The binder covers a largely helical surface of its target, an HTH arsR-type domain-containing protein, where hydrophobic side chains lie among charged ones. It is a 63-residue minibinder that meets this surface with its second and third helices.

Target sequence: MMQLDLVFDALASRPRRQILAYLSEVELSTSDLAERFAMTAPAISRHLSVLEKAGLVTSERRGQFVFYKLNGDNLVNTLTGYAFEVCPVGRPLKQEARALKKRTAKG

Starting binder sequence: PSFLERALREIASRPTPDERFAAALRHARQAVAAARRSGTRRDRRIAKILLRELDKLFLEEMQ

Structure prediction before any mutation:
Amino acid sequence: MMQLDLVFDALASRPRRQILAYLSEVELSTSDLAERFAMTAPAISRHLSVLEKAGLVTSERRGQFVFYKLNGDNLVNTLTGYAFEVCPVGRPLKQEARALKKRTAKG
Amino acid sequence: PSFLERALREIASRPTPDERFAAALRHARQAVAAARRSGTRRDRRIAKILLRELDKLFLEEMQ
């Protein structure tokens, strides 16, 4: 639940949505993003921190630069995975699905 | 009208892309919370429809 709220909160910002759109096609450094959005480096870094804490992007140091990339395939798959298919603490969804099938079969 | 029908109508009625996204986000958030509480297939389907709407609006915003 808390991780899902971080994702929804991250998406509430239009600049953060635009950053995600760019990163869906290419990995970009903080300076690349600052230039594309005509924002200061601290402003872009704050947005990237929110996105990274939400698990929507990951970062990698390449020499003197830090590059960011989208984490996962697309938004709907990420949200569905957090909401219904993957438990952050590792609980298997198959076990829950089997229990639901038993209740339906008995009814 | 159903929650899903009302949610989709409200989203479509907003005049700006930002307002449409904000409405879709709110409804998707509500529907996901409801589906996680109930665990029913119906509520998960409603949530998935609203998440797809949110994704569609996200992609349109980037056009």

Every structure and outcome here is a model's prediction rather than an experimental result. Each variant is compared with the baseline, the best design so far, and all edits are to the binder.

## Arg44Val

Arg44, on helix 3, has no steady contact with the target. Is Arg44Val better, worse or a tie? The prediction is roughly a tie. Valine rests against the target's Cys87, apparently adding little, and the baseline stands.

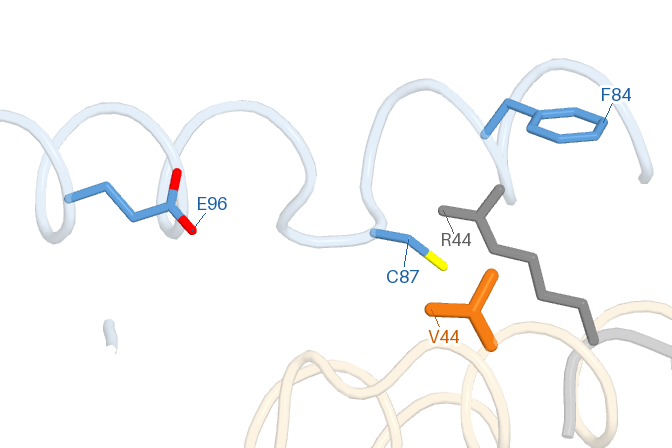
Arg44Val, with the old side chain gray, the new one orange, and target residues Phe84, Cys87 and Glu96 blue. Only one of the repeated predictions is pictured each time, with dashes for its possible hydrogen bonds; a bond that most other predictions lack is treated as absent in the text.

## Arg29Lys + Arg44Tyr

Unlike the unengaged Arg44, Arg29 on helix 2 lies against the target's Phe8 and forms a salt bridge with its Asp9. How does Arg29Lys + Arg44Tyr change engagement? It weakens predicted engagement. Tyrosine reaches target residues Ala83, Phe84, Cys87, Gly90 and Leu93, while lysine keeps Phe8 but loses the bridge. That loss may be responsible, though the edits are not separated here.

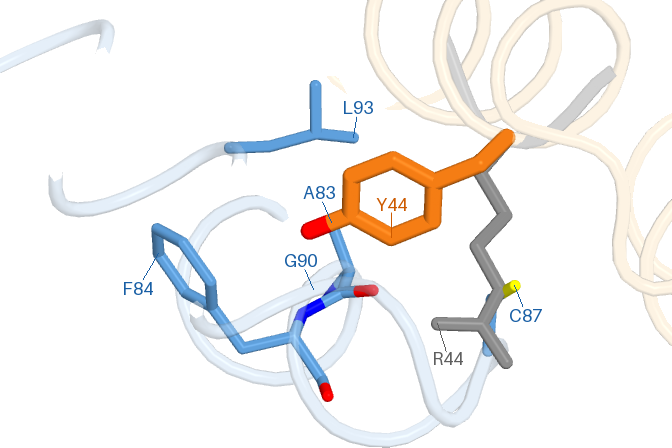
Arg44Tyr with target residues Ala83, Phe84, Cys87, Gly90 and Leu93.

## Arg29Gln

Arg29Gln alone removes the charge that pairs with the target's Asp9. Is this variant at least as good as the baseline? No, it is predicted to fall short. Glutamine still touches the target's Phe8, which points to the missing salt bridge as the cost.

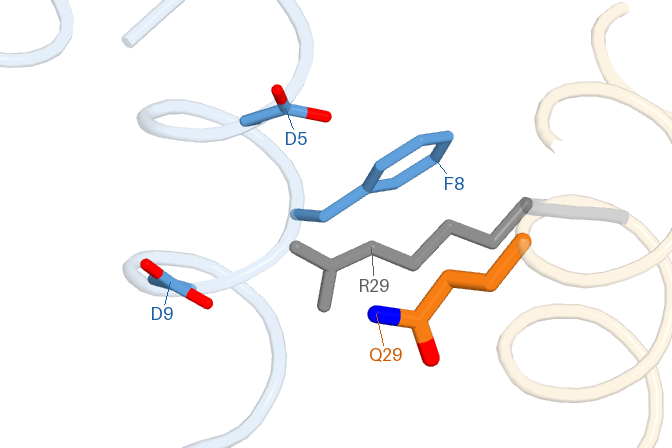
Arg29Gln with target residues Asp5, Phe8 and Asp9.

## Leu51His

Leu51, on helix 3, sits against the target's Phe8 and Leu79. Where does Leu51His rank? Far worse, by prediction. The binder can no longer be placed with confidence, so we cannot read new contacts. A polar ring probably suits these greasy neighbours poorly.

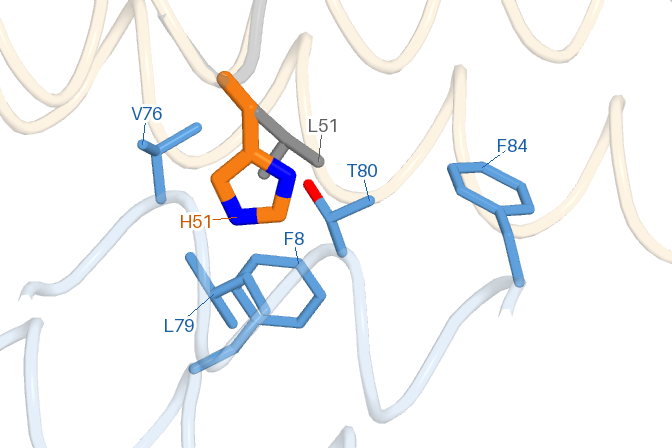
Leu51His laid onto the baseline pose, with target residues including Phe8 and Leu79.

## Phe21Ser

Phe21, on helix 2, covers the target's Leu11 and Arg17. What does Phe21Ser do to engagement? Modelled engagement weakens. Serine only grazes Arg17, and although the binder's Leu25 picks up Leu11, that seems a poor substitute for the broad ring.

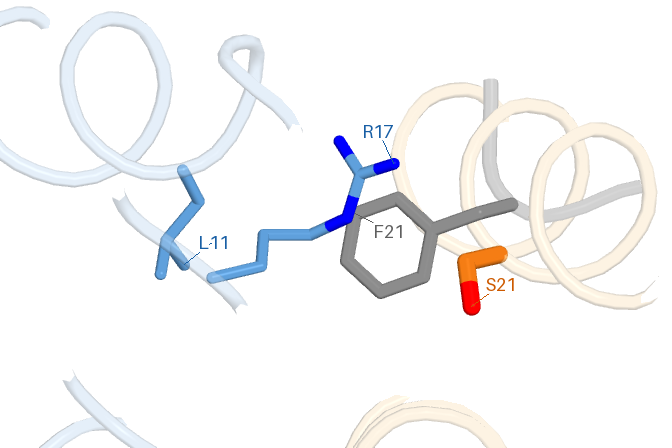
Phe21Ser with target residues Leu11 and Arg17.

## Leu54Trp

Leu54, on helix 3, just brushes the target's Leu79. Does Leu54Trp hold its own against the baseline? No, it is predicted to fall far short. Tryptophan contacts the target's Phe8, Leu11 and Leu79, but the binder's Leu25 loses Phe8. The added bulk may disrupt existing packing.

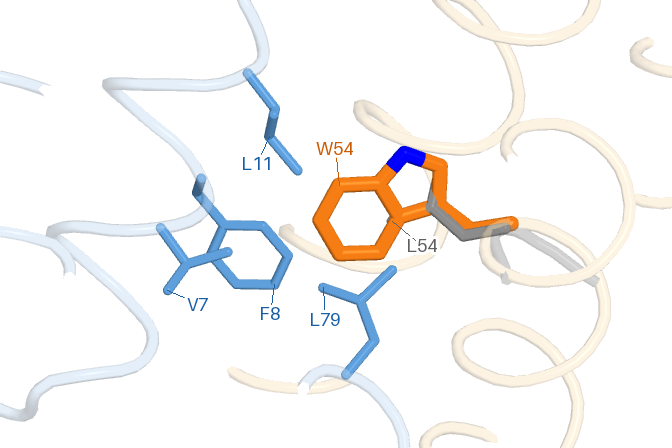
Leu54Trp with target residues Val7, Phe8, Leu11 and Leu79.

## Arg29Gln + Phe58Met

Arg29 bridges to the target's Asp9, while Phe58 on helix 3 meets the target's Arg17, Leu20 and Leu75. Is Arg29Gln + Phe58Met better, worse or level? The computed outcome is worse. The bridge goes, and methionine touches the target's Leu11 and Leu75. Since Arg29Gln already loses alone, methionine's own effect is unclear.

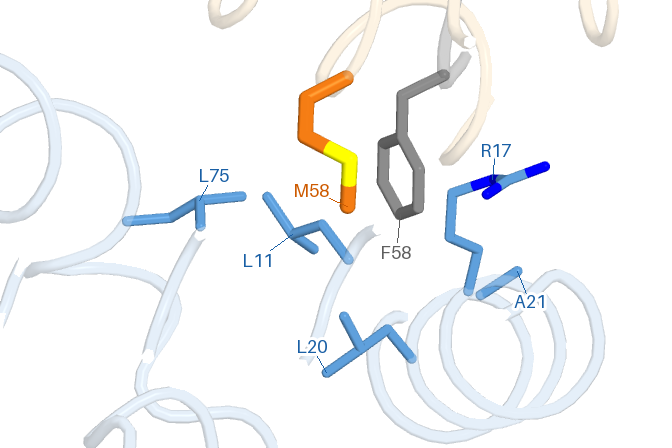
Phe58Met with target residues Leu11, Arg17, Leu20, Ala21 and Leu75.

## Arg29Trp

Arg29Trp puts a large ring where arginine meets the target's Phe8 and Asp9. How does engagement respond? It is predicted to weaken greatly. No reliable bound arrangement emerges. Tryptophan cannot make the salt bridge, and its size may compound the loss.

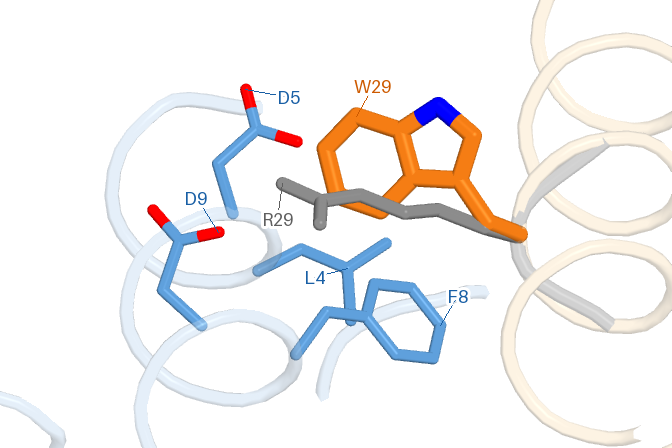
Arg29Trp laid onto the baseline pose, with target residues Leu4, Asp5, Phe8 and Asp9.

## Arg44Glu

Arg44Glu reverses the charge of a residue with no steady target partner. Does it meet the baseline's standard? Yes, it about matches it in prediction. Glutamate leans on the target's Phe84, and charge here seems to matter little. The starting design remains the baseline.

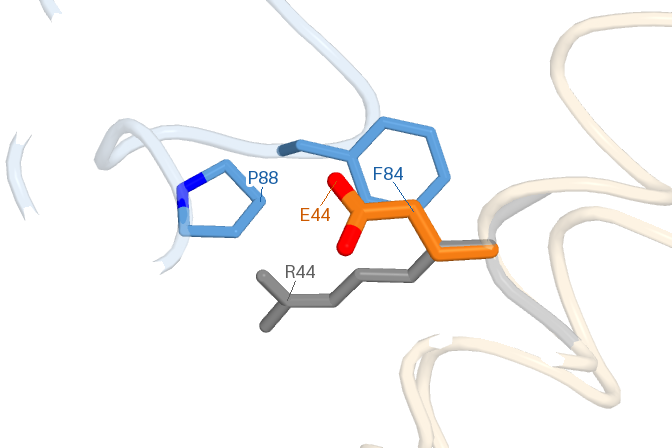
Arg44Glu with target residues Phe84 and Pro88.

## Ala22Gln

Ala22, on helix 2, makes no lasting target contact. Would you call Ala22Gln better, worse or a tie? The prediction is better. Glutamine hydrogen-bonds to the backbone of the target's Ala12, the pose shifts, and the binder's Lys48 gains the target's Cys87. The longer polar side chain plausibly supplies an anchor, and this variant becomes the baseline.

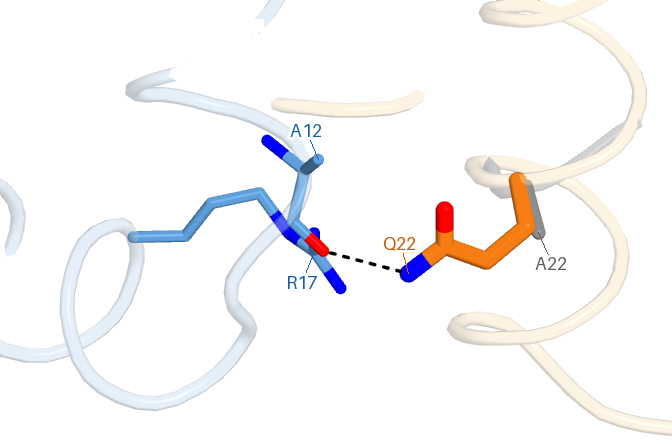
Ala22Gln with target residues Ala12 and Arg17.

## Met62Asp

Met62, near the end of helix 3, touches the target's Arg17 and Ala21. How does Met62Asp alter engagement? Predicted engagement is about unchanged. Aspartate keeps Ala21, and the binder's Arg29 gains a salt bridge to the target's Asp5, perhaps offsetting lost packing. The edit is not kept.

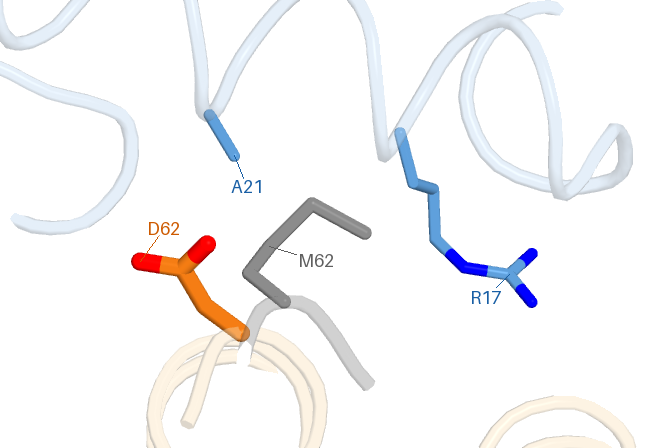
Met62Asp with target residues Arg17 and Ala21.

## Arg44Phe

In this baseline, Arg44 contacts the target's Val86, Cys87 and Pro88 and hydrogen-bonds to the Val86 backbone. Can Arg44Phe keep pace? Yes, it is predicted to roughly match the baseline, which stands. Phenylalanine retains Val86 and Cys87, while the binder's Lys48 loses Cys87. The hydrogen bond appears dispensable.

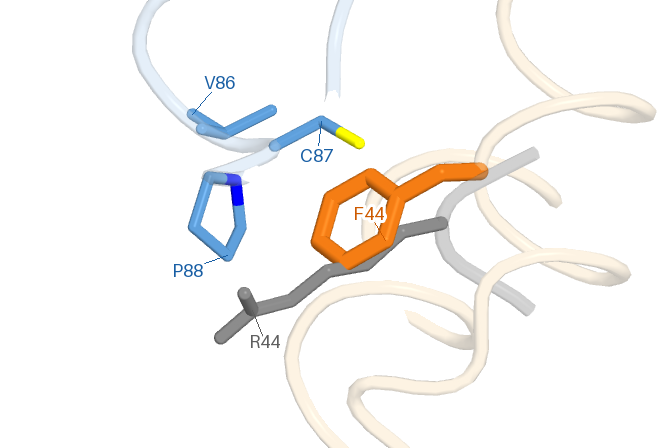
Arg44Phe with target residues Val86, Cys87 and Pro88.

## Glu61Lys

Glu61, on helix 3, forms salt bridges with the target's Arg14 and Arg17. How does Glu61Lys rank? Worse, in the model. Lysine finds no steady partner, and the binder also loses Gln22's hydrogen bond and Leu54's contact with the target's Phe8. A positive charge is probably unwelcome near these arginines.

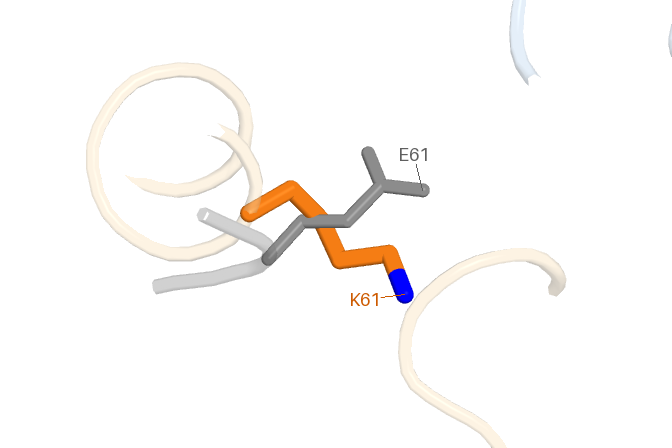
Glu61Lys, with no target residue close enough to be drawn.

## Glu61Gly

Glu61Gly removes the side chain that pairs with those same target arginines. What happens to engagement? It is computed to weaken. Glycine makes no steady contact, and the binder's Arg44 and Lys48 let go of the target's Val86 and Cys87, respectively. Losing the acid seems costly even without added repulsion.

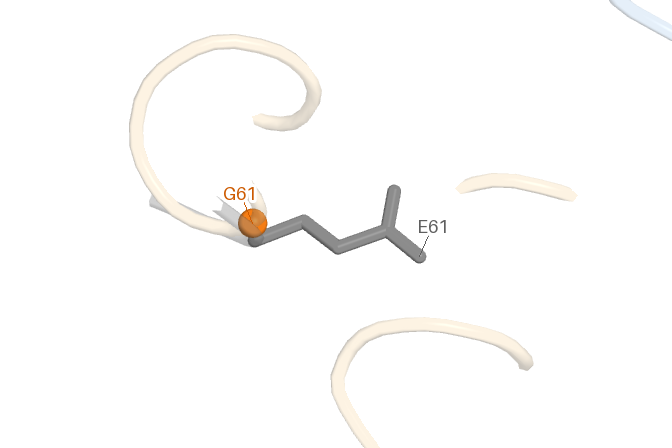
Glu61Gly, with no target residue near enough to show.

## Ile46Asn + Phe58Leu

On helix 3, Ile46 has no steady target contact, while Phe58 meets the target's Arg17, Leu20 and Leu75. Does Ile46Asn + Phe58Leu clear the baseline's bar? Yes, it is predicted to surpass it, and both edits carry forward. Asparagine stays unengaged, and leucine touches the target's Leu11, Arg17 and Leu75. Among other shifts, the binder's Arg29 gains a hydrogen bond to the target's Phe8 backbone. Leucine may fit better, but neither edit can be credited alone.

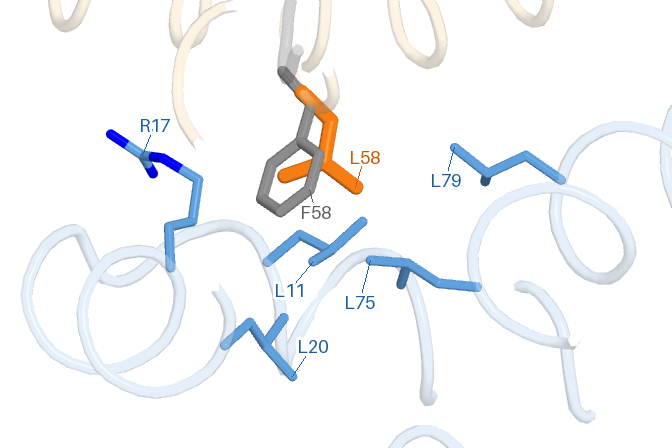
Phe58Leu with target residues Leu11, Arg17, Leu20, Leu75 and Leu79.

## Lys48Thr

Lys48, on helix 3, now only grazes the target's Ala83. Is Lys48Thr a gain, a loss or a tie? A predicted gain, so it joins the baseline. Threonine touches Ala83 just as lightly, but the binder's Asp55 gains the target's Asn77 and Thr78, hydrogen-bonding to the latter's backbone. The benefit may be indirect, with a shorter side chain letting the helix settle.

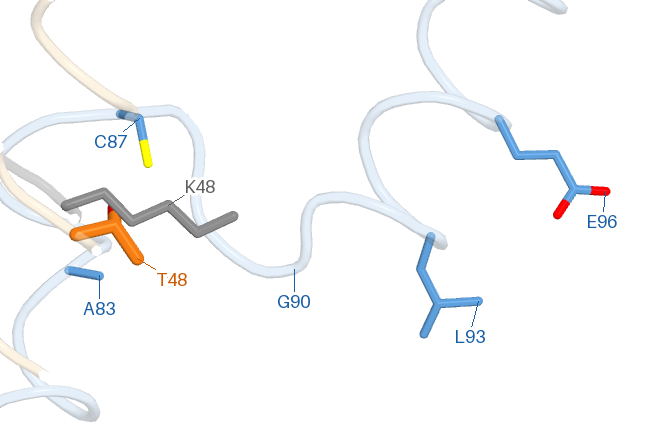
Lys48Thr with target residues Ala83, Cys87, Gly90, Leu93 and Glu96.

## Phe21Ile + Met62Ser

Phe21 covers the target's Leu11 and Arg17, and Met62 its Ala21 and Leu75. How does Phe21Ile + Met62Ser affect engagement? Expected engagement drops. Isoleucine keeps only Arg17, serine scarcely reaches Ala21, and contacts elsewhere rearrange. Reduced hydrophobic cover is a likely cause, though we cannot divide it between the edits.

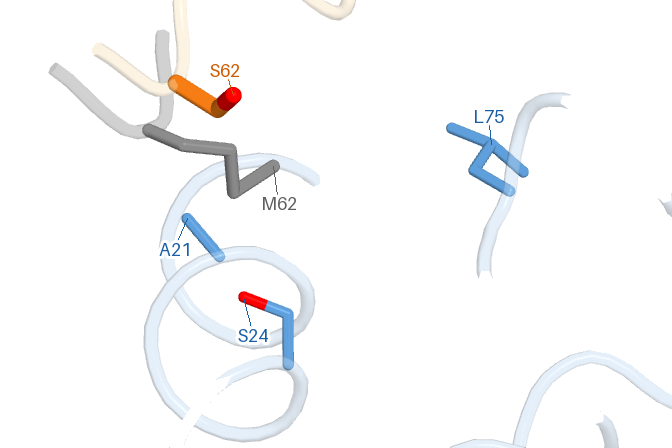
Met62Ser with target residues Ala21, Ser24 and Leu75.

## Gln22Tyr

Gln22 hydrogen-bonds to the target's Ala12 backbone. Is Gln22Tyr at least the baseline's equal? No, it is predicted to fall far below. Tyrosine makes no steady contact, and the binder's Leu51 loses the target's Leu79, while Asp55 loses its contact with the target's Asn77 and its bond to Thr78. The ring probably cannot mimic the amide and unsettles the wider interface.

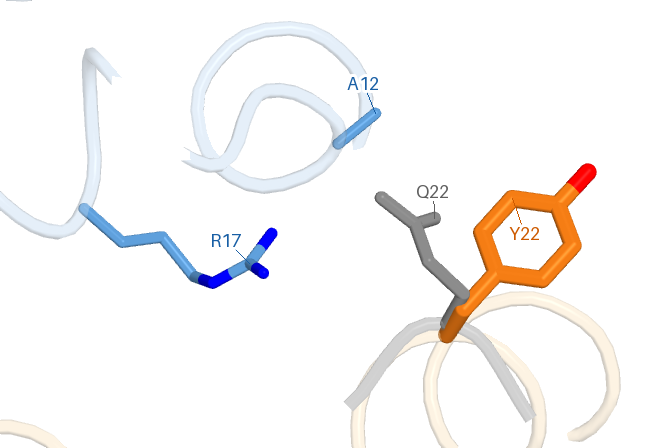
Gln22Tyr with target residues Ala12 and Arg17.

## What does this target want?

The best design overall carries Ala22Gln + Ile46Asn + Lys48Thr + Phe58Leu. It is predicted to be far better than the start, with a confidently modelled interface.

Final binder sequence: PSFLERALREIASRPTPDERFQAALRHARQAVAAARRSGTRRDRRNATILLRELDKLLLEEMQ

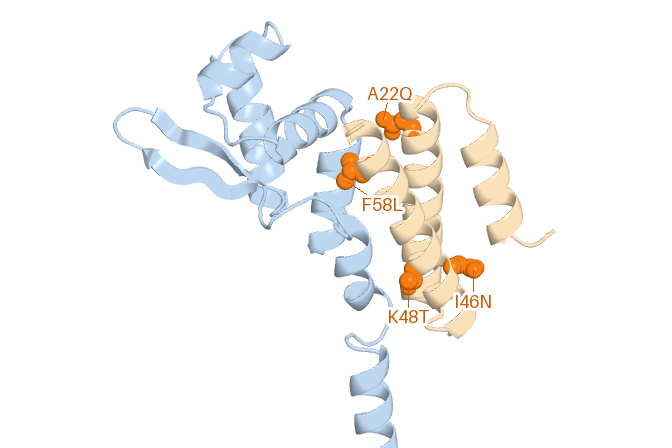
The final complex, with the target pale blue, the binder pale orange, and side chains that differ from the start as orange spheres.

The predictions favor a hydrophobic centre, with the binder's Phe21, Leu25, Val32, Leu51, Leu54 and Leu58 covering the target's Leu4, Phe8, Leu11, Leu75 and Leu79. Around it they favor complementary charges: binder Arg29 for the target's Asp9, and binder Glu61, alongside Asp18, for its Arg17. They also favor polar side chains that reach the target's backbone, Gln22 at its Ala12 and Asp55 at its Thr78 through Thr80, the latter apparently helped by threonine at binder position 48.

Binder position 44 tolerates varied chemistry, and position 62 accepts aspartate. The predictions argue against large aromatics at binder positions 22, 29 and 54, histidine at 51, shrinking Phe21, and giving up the charge at 29 or 61.